Designing a minibinder against L-serine dehydratase

The target was the beta chain of L-serine dehydratase from Peptoniphilus asaccharolyticus. Its site combined helices and loops, with nonpolar side chains, exposed backbone and a cluster of charged residues.

Target sequence: MTDYSAFEVMGPIMVGPSSSHTAGACKIANVATSIVSNNYNQVEFQLHGSFAHTFKGHGTDRALVGGILGFEPDDDRIKTSFELAKQAGLNYIFTTTNLGDNYHPNSVKIVFSYPNGEEEYVIGSSIGGGAMKIVNINGIAIEFRGEYSTILLEYPEQRGVISYVSSLLTGSEYNIESLNTKKNKLTNIVTLTVEIDKPLTESLKSAILGVERFTTAKYVEV

Starting binder, 70 residues: MAYSPSEISALRDVLSRGLRRAPRRFYSGRARRLFRMAERMLRRGGNPAMALFLLRQAADYLQKARREAR

This is the structural model for those sequences.
């Protein structure tokens, strides 16, 4: 048992390209399941760049499936993820893709298919040292590095959204660590991203995420 | 894909009570996350075998959290 990092420092150097690819991959899949609806019937891992070339040889495939199964990167059960996925009735496939030159070479697009034929997807990147970031949710650019709980809203341009959200948060004694809006001038769709200092309560989740005025409402908790 | 509705119900009850009192620490945080995933899956008509798998896993982490608090 290794409770300390002395072996981690030597392990990645001695074992080859880095077990941090697998840890990052597991975290990406783990976070993705918290973002999407959980009634999907299939998960497709579309591997980009270096991930596409190395995922089988370093256990990244098992780490991705294990993350969907809810395992943390340090869980020994990851090595049997394919067998456990079969037992849990999880359908998954692996493909390769080219996400473009602007994406980190260790990126994966995880596509969740639902019984009604709809899909959702999350794109994440394994950035080394066991770290990851989420960079896209259903076509909406984001940067979630695991530092702050993050609210992502999309809506047709309208007055009062920022004041509504910010008033609820400050009225409940939250600190807003960042607030960003971006309007697509062609469609008049606004994307609002809010980082907060602590997780939302269930009542705030309902008040912010469950309202009809948002065409997209996602929340990533830290 | 066989599952037991009574086991699901029992695990939900144990986890609901156990996590209400658990300190916010490493293993209890993991247990809460898995419990929330399973609850969302069950509410939305998701795969019950997967939900049971998540609940069993959450129960494992709750047990680890209790040993850690010892």
């Amino acid at each position: 048992m290794t409770d300390y990092s002395a072996f981690e420092v030597m392990g990645p150097i001695m074992v080859g390209p880095s077990s941090s690819h697998t840890a990052g991959a597991c975290k990406i899949a783990n976070v993705a399941t918290s973002i999407v609806s959980n009634n999907y019937n299939q998960v497709e891992f579309q591997l980009h760049g270096s991930f596409a070339h190395t995922f089988k040889g370093h256990g990244t495939d098992r780490a991705l499936v294990g993350g969907i199964l809810g395992f943390e990167p340090d869980d020994d059960r990851i090595k049997t993820s394919f067998e456990l996925a079969k037992q849990a009735g999880l359908n998954y496939i692996f493909t390769t893709t080219n996400l473009g030159d602007n994406y980190h070479p260790n990126s994966v697009k995880i596509v969740f298919s639902y019984p009604n034929g709809e899909e959702e997807y999350v794109i994440g990147s394994s950035i080394g040292g066991g770290a990851m970031k989420i960079v896209n949710i259903n076509g909406i650019a984001i940067e979630f590095r695991g530092e702050y709980s993050t609210i992502l809203l999309e809506y047709p341009e309208q007055r009062g959204v920022i004041s509504y959200v910010s008033s609820l948060l400050t009225g409940s004694e939250y600190n807003i660590e960042s607030l960003n809006t971006k309007k697509n001038k062609l469609t008049n769709i606004v994307t609002l991203t809010v980082e907060i200092d602590k997780p939302l309560t269930e009542s705030l989740k309902s008040a912010i995420l469950g309202v009809e005025r948002f065409t997209t409402a996602k929340y990533v908790e830290v | 894909m066989a599952y037991s509705p009574s086991e699901i119900s029992a695990l939900r009850d144990v986890l609901s009570r156990g996590l209400r009192r658990a300190p916010r620490r490493f293993y209890s945080g993991r247990a809460r996350r898995l419990f929330r995933m399973a609850e969302r899956m069950l509410r939305r008509g998701g795969n019950p075998a997967m939900a049971l798998f998540l609940l069993r896993q959450a129960a494992d982490y709750l047990q680890k959290a209790r040993r850690e608090a010892r």

The binder faced the site mainly with its second and third helices. Each candidate was made from the best design so far, called the parent, and compared with it. All structures and outcomes here were predicted, and none was measured.

1. N47F changed a binder loop asparagine that hydrogen-bonded to the backbone of target A88 and G89. In the prediction it roughly matched the parent, which was kept. The phenylalanine lay against target Y40 and G89, so new packing may have offset the lost hydrogen bonds.

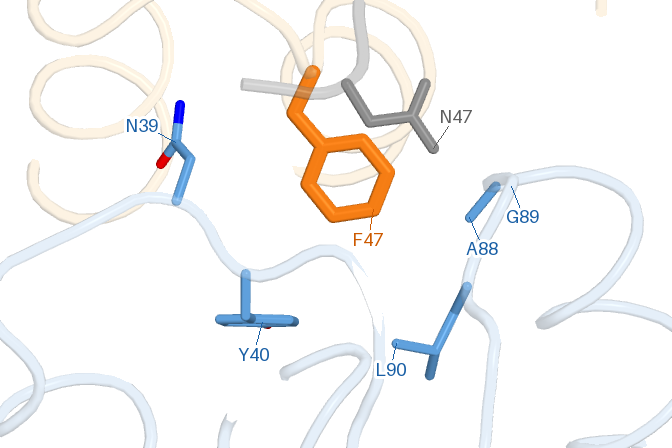
N47F near target Y40, A88 and G89, with the old side chain gray, the new one orange and target residues blue. These views use one predicted model apiece and draw its polar contacts as dashes; a bond that most other predictions lack is treated as absent in the text.

2. R44E/M50W/Y61D replaced an arginine resting on target S37, a methionine contacting target L69 and A88, and a tyrosine hydrogen-bonded to target D75. The changes seemed to help predicted binding greatly, and this became the parent. E44 bonded to the backbone of target N38, W50 spread over target Y40, I68, L69, A88 and L90, and D61 formed a salt bridge with target R77, despite lying near the acidic D75. Nonpolar burial and charge pairing could both have contributed, but their shares could not be separated.

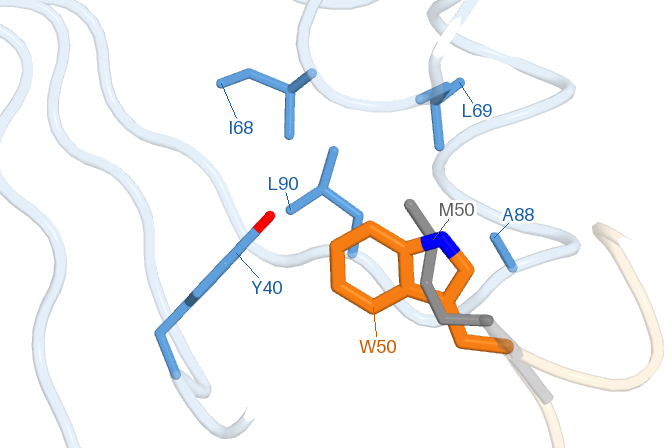
M50W with target Y40, I68, L69, A88 and L90.

3. R40N shortened a helix 2 residue that bonded to the backbone of target T33 and leaned on S34. It left computed binding much as it was, and the parent stayed. The asparagine only grazed target N38. Those contacts were perhaps dispensable here, or balanced by a new salt bridge from binder R36 to target E221.

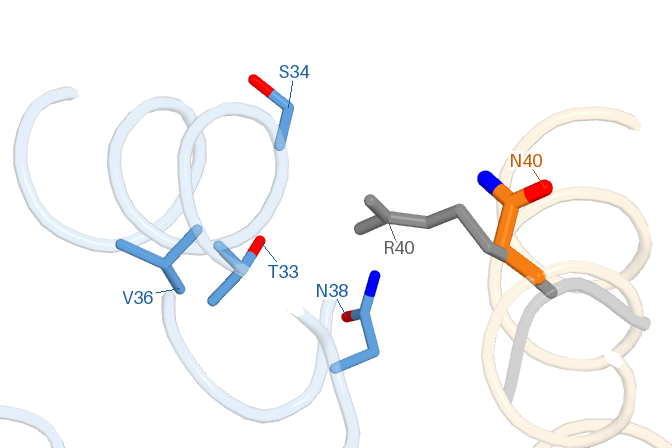
R40N with target T33, S34, V36 and N38.

4. G45H added a side chain to a loop glycine at the fringe of target N39. Against the parent, it was a predicted tie and was not kept. The histidine made equally little contact, which probably explained the lack of effect.

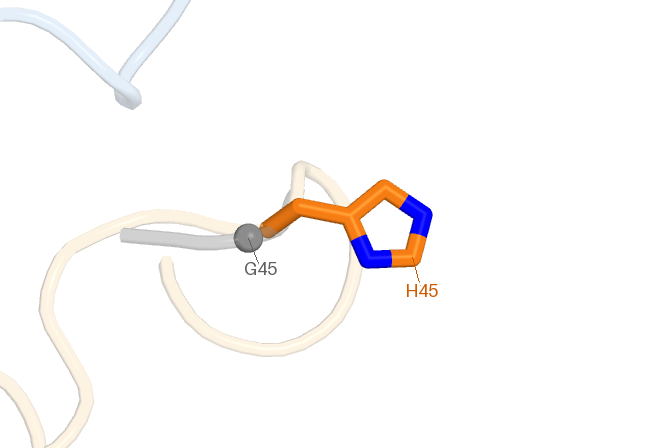
G45H, with no target residue near enough to be drawn.

5. R30H/W50V/Q57L altered the arginine paired with target D75, the tryptophan on the nonpolar patch around target L69, and a glutamine hydrogen-bonded to target R77. This binder was expected to bind far less avidly than the parent and was dropped. It could not be placed reliably on the target. Losing two polar links while shrinking a packing residue may have been too much at once.

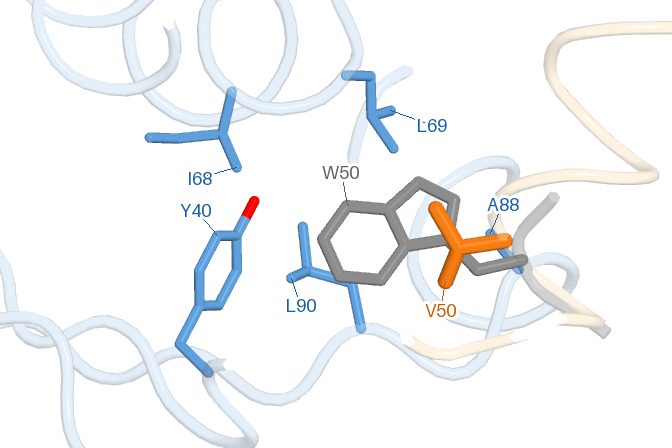
W50V with target Y40, I68, L69, A88 and L90.

6. S28E/A49R/Q57T changed a serine without lasting target contact, an alanine that brushed target A88, and the glutamine bonded to target R77. Its predicted standing was about that of the parent, which remained. R49 reached the backbone of target K86 and Q87 and lay along A88 and G89, while T57 lost its hydrogen bond. Gain and loss may have cancelled.

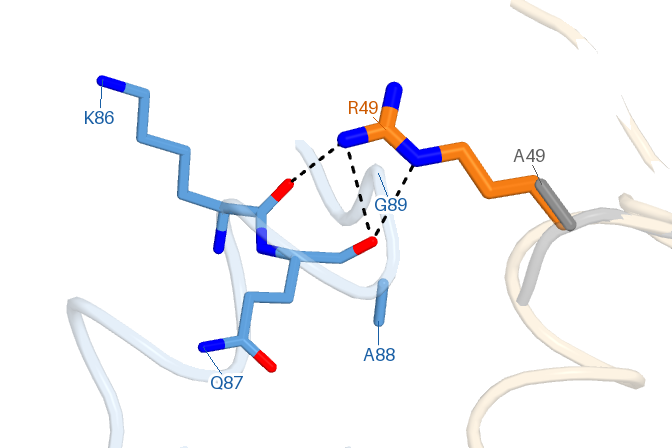
A49R with target K86, Q87, A88 and G89.

7. E44H/Q57D replaced the hydrogen-bond partners of target N38 and R77. The pair seemed to hurt predicted binding severely and was discarded. No dependable binding arrangement emerged, so contacts could not explain the result. An aspartate near a target arginine might look attractive, but it did not ensure a salt bridge.

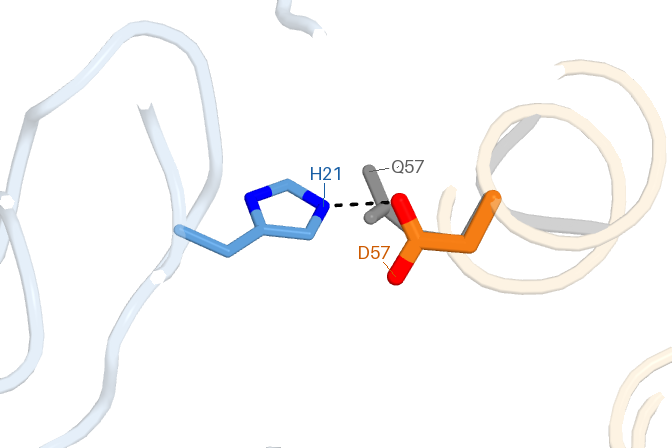
Q57D with target H21, the old binder laid onto the new pose.

8. R30P/M41I/A49R changed the arginine paired with target D75 and two residues that only skimmed target N38 and A88. Modelled binding was left about the same, and the parent stayed. R49 again bonded to the target backbone and I41 packed against target N38, while P30 made no lasting contact. Proline also tends to disturb helices, so its cost may have hidden gains from the others.

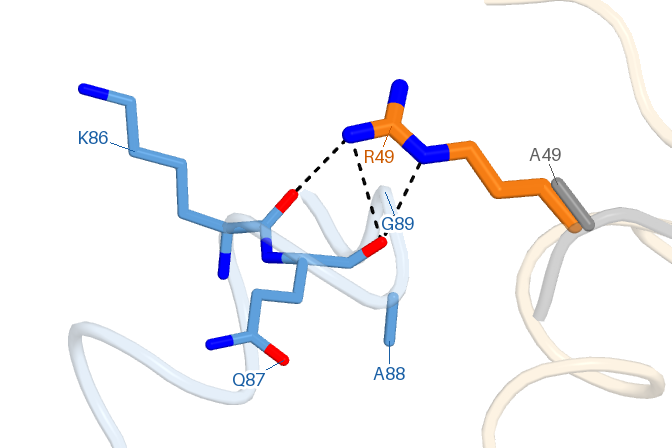
A49R beside target K86, Q87, A88 and G89.

9. A49R/W50L changed neighbors in helix 3: the alanine near target A88 and the tryptophan covering the nonpolar patch. Against the parent, it won on predicted binding, and both changes were carried forward. R49 bonded to the backbone of target K86 and Q87 and packed on A88 and G89. L50 gave up the broad packing but made a backbone hydrogen bond with target A88, and binder N47 bonded to target G89. The arginine plausibly paid off now that binder R30 and Q57 were intact, although it was never tested alone.

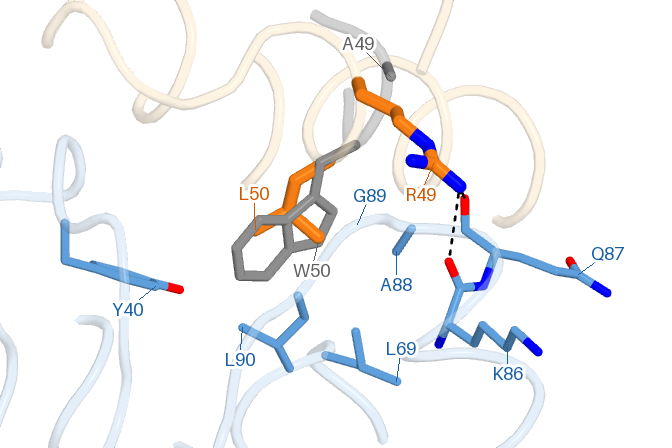
W50L and A49R with target Y40, L69, K86, Q87 and A88.

10. L50F changed the leucine whose only steady contact was its backbone bond to target A88. This binder was expected to bind slightly more avidly, and it became the parent. F50 kept that bond and added packing against target L69, A88 and L90. As a lone change, it showed a small preference for phenylalanine over leucine, probably because the ring filled the patch better.

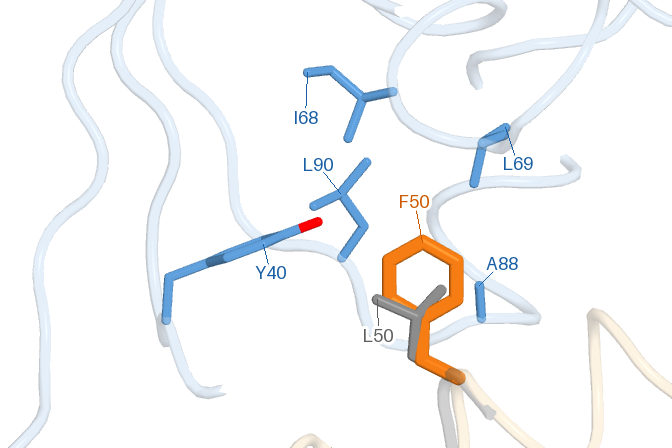
L50F with target Y40, I68, L69, A88 and L90.

11. S16R/R30P/F50L altered a helix 1 serine without steady target contact, the arginine paired with target D75, and the phenylalanine on the nonpolar patch. It underperformed the parent in the prediction and was set aside. Neither R16 nor P30 engaged the target, and L50 retained only its backbone bond. The lost salt bridge and packing were the likely costs.

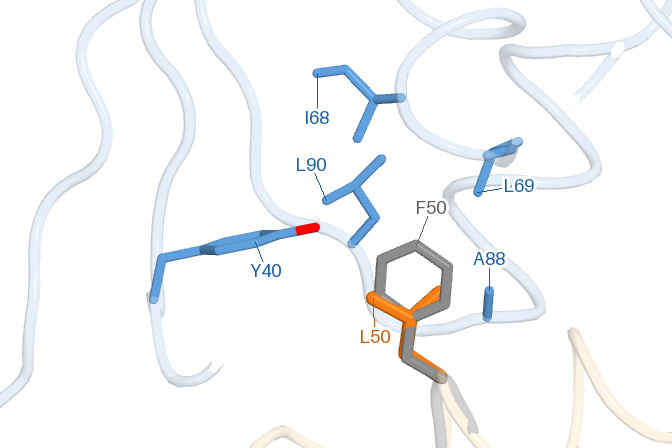
F50L with target Y40, I68, L69, A88 and L90.

12. E44D/F50L/D61Y changed the residues contacting target N38, the nonpolar patch and target R77, respectively. The set seemed to hurt computed binding slightly and was not kept. D44 preserved the contacts with target N38, but L50 lost its packing and Y61 could not replace the salt bridge. The small decline suggested that this bridge was not essential.

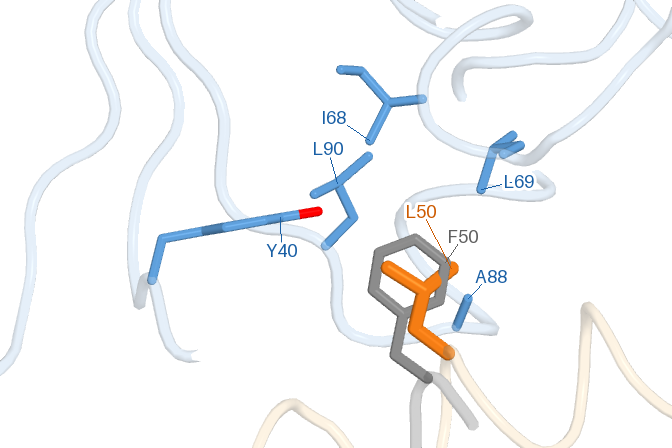
F50L beside target Y40, I68, L69, A88 and L90.

13. F26A/M37L/R40H changed three helix 2 residues: F26 lay on target D74, M37 on target L69 and G70, and R40 bonded to the backbone of target T33, S34 and V36. The changes weakened predicted binding, and the parent stayed. A26 lost contact, while L37 and H40 only brushed the surface. Thinner contact along the helix probably mattered, though no one change could be blamed.

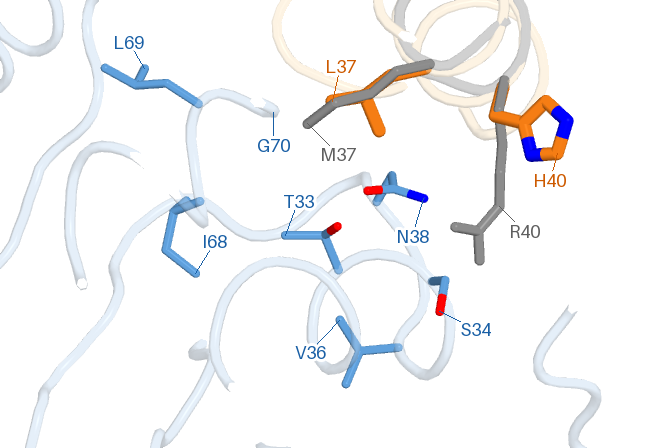
M37L and R40H with target T33, S34, V36, N38, L69 and G70.

14. D13R/M41I replaced a helix 1 aspartate with no lasting target contact and a methionine that grazed target N38 and Y40. Against the parent, it was a likely tie in modelled binding and was not adopted. R13 made no steady contact either. I41 packed on target N38 while binder E44 stopped doing so, apparently an even trade.

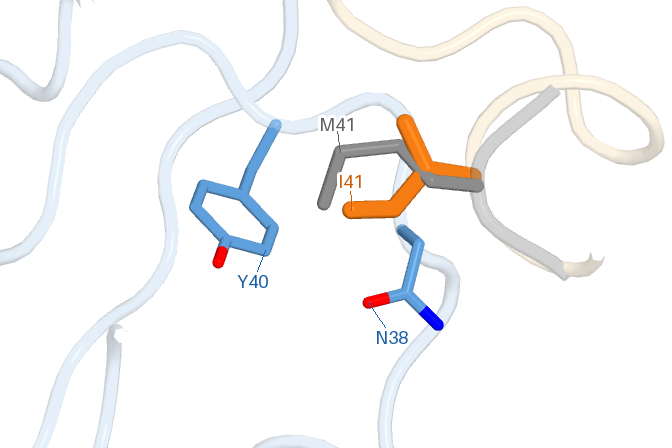
M41I with target N38 and Y40.

15. M37F put a ring in place of the methionine lying on target L69 and G70. This binder was expected to bind about as avidly as the parent, which was retained. F37 kept both contacts and added target T33, but binder R40 lost its bonds to target S34 and V36. The ring may have gained surface at its neighbor's expense.

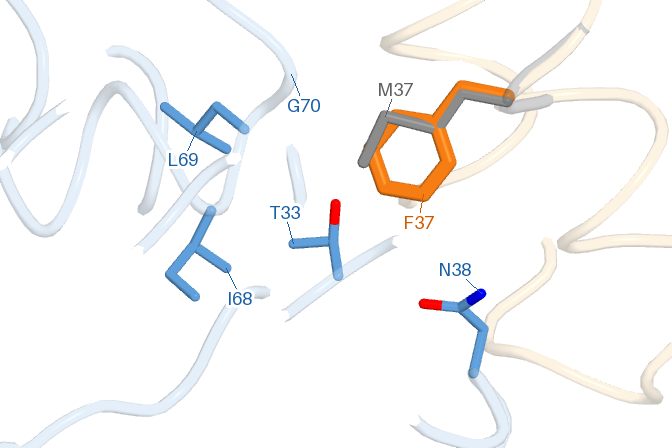
M37F with target T33, N38, I68, L69 and G70.

16. E44Y/F53A/Q57G changed the partners of target N38 and R77, along with a phenylalanine nestled among target L69, F71, L84, Q87 and A88. It fell far below the parent in the prediction and was rejected. Its placement on the target was uncertain. Removing the ring probably cost much nonpolar contact, and glycine may have loosened helix 3, but neither effect was isolated.

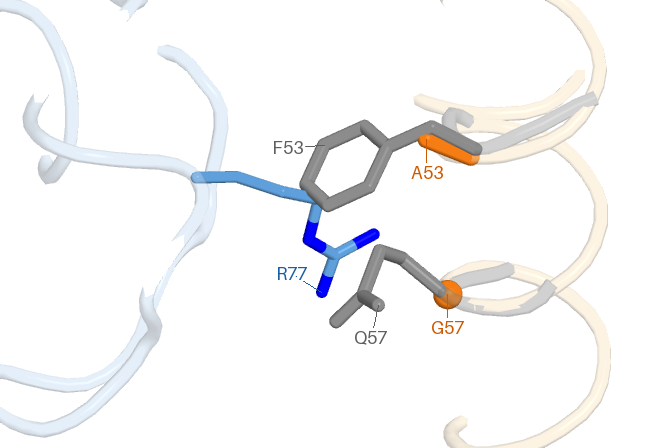
F53A and Q57G with target R77, the old binder laid onto the new pose.

17. R30P/M41I replaced the arginine that packed and paired with target D75 and the methionine at the edge of target N38. The changes seemed to hurt predicted binding and were dropped. I41 packed on target N38, while P30 had no steady partner. Since M41I had been tolerated in candidate 14, proline was the likelier cause, through the lost salt bridge or helix strain. In candidate 8, the newly added R49 may have masked this cost.

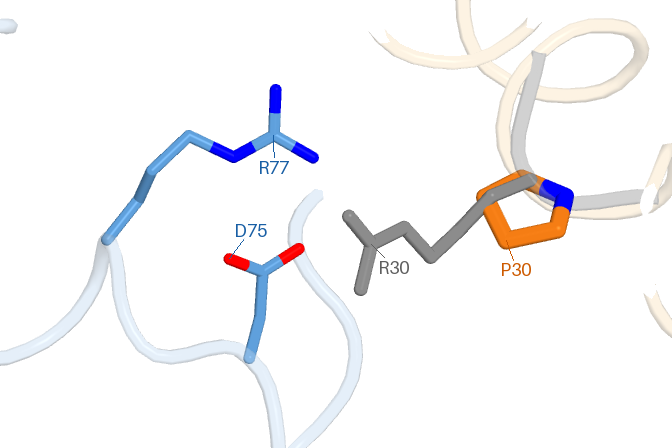
R30P with target D75 and R77.

18. F26H/L34S/E44Q changed helix 2 residues that touched target D74, G70 and N38, respectively. Computed binding was left essentially as it was, and the parent stayed. H26 and S34 made no lasting contact, while Q44 kept the bond to the backbone of target N38. The first two positions thus seemed to contribute little, and position 44 did not appear to need a charge.

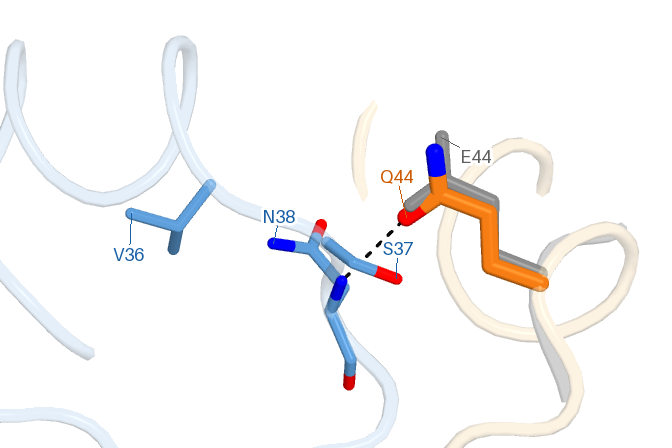
E44Q with target V36, S37 and N38.

The best design was candidate 10, which carried R44E/A49R/M50F/Y61D relative to the start. It was predicted to bind far better than the starting binder, and its interface was modelled with confidence.

Final sequence: MAYSPSEISALRDVLSRGLRRAPRRFYSGRARRLFRMAERMLREGGNPRFALFLLRQAADDLQKARREAR

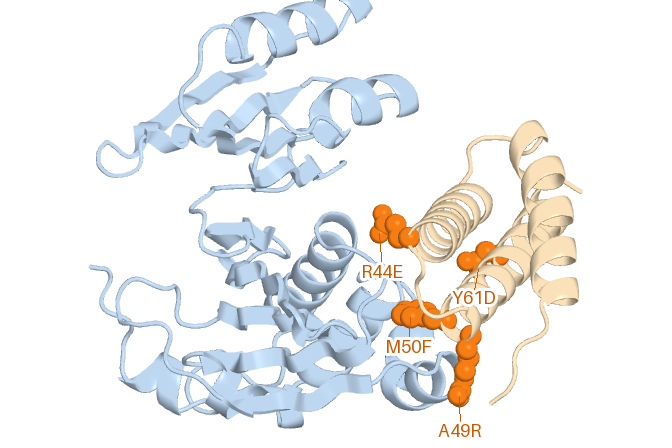
The final complex, with the target pale blue, the binder pale orange and the side chains that differ from the start as orange spheres.

The predictions favored a binder with two aromatic residues on helix 3: F50 against target L69, A88 and L90, and F53 against target L69, F71, L84, Q87 and A88. Phenylalanine was slightly preferred to leucine at position 50, while the case for F53 rested on its contacts and one combined change. Beside them, an arginine at binder position 49 suited the exposed backbone of target K86 and Q87.

Around this core, the predictions favored polar partners: R30 for target D75, Q57 and, less critically, D61 for target R77, and glutamate or glutamine at position 44 for the backbone of target N38. Binder positions 26, 34, 37, 40, 41, 45 and 47 each tolerated a substitution, although changing 26, 37 and 40 together was unfavorable. The predictions argued against proline at position 30 and against stripping several contacts at once. All three large losses replaced Q57 together with at least one other interface residue, yet threonine there was tolerated alongside a new R49, so the warning applied to those combinations more firmly than to any single position.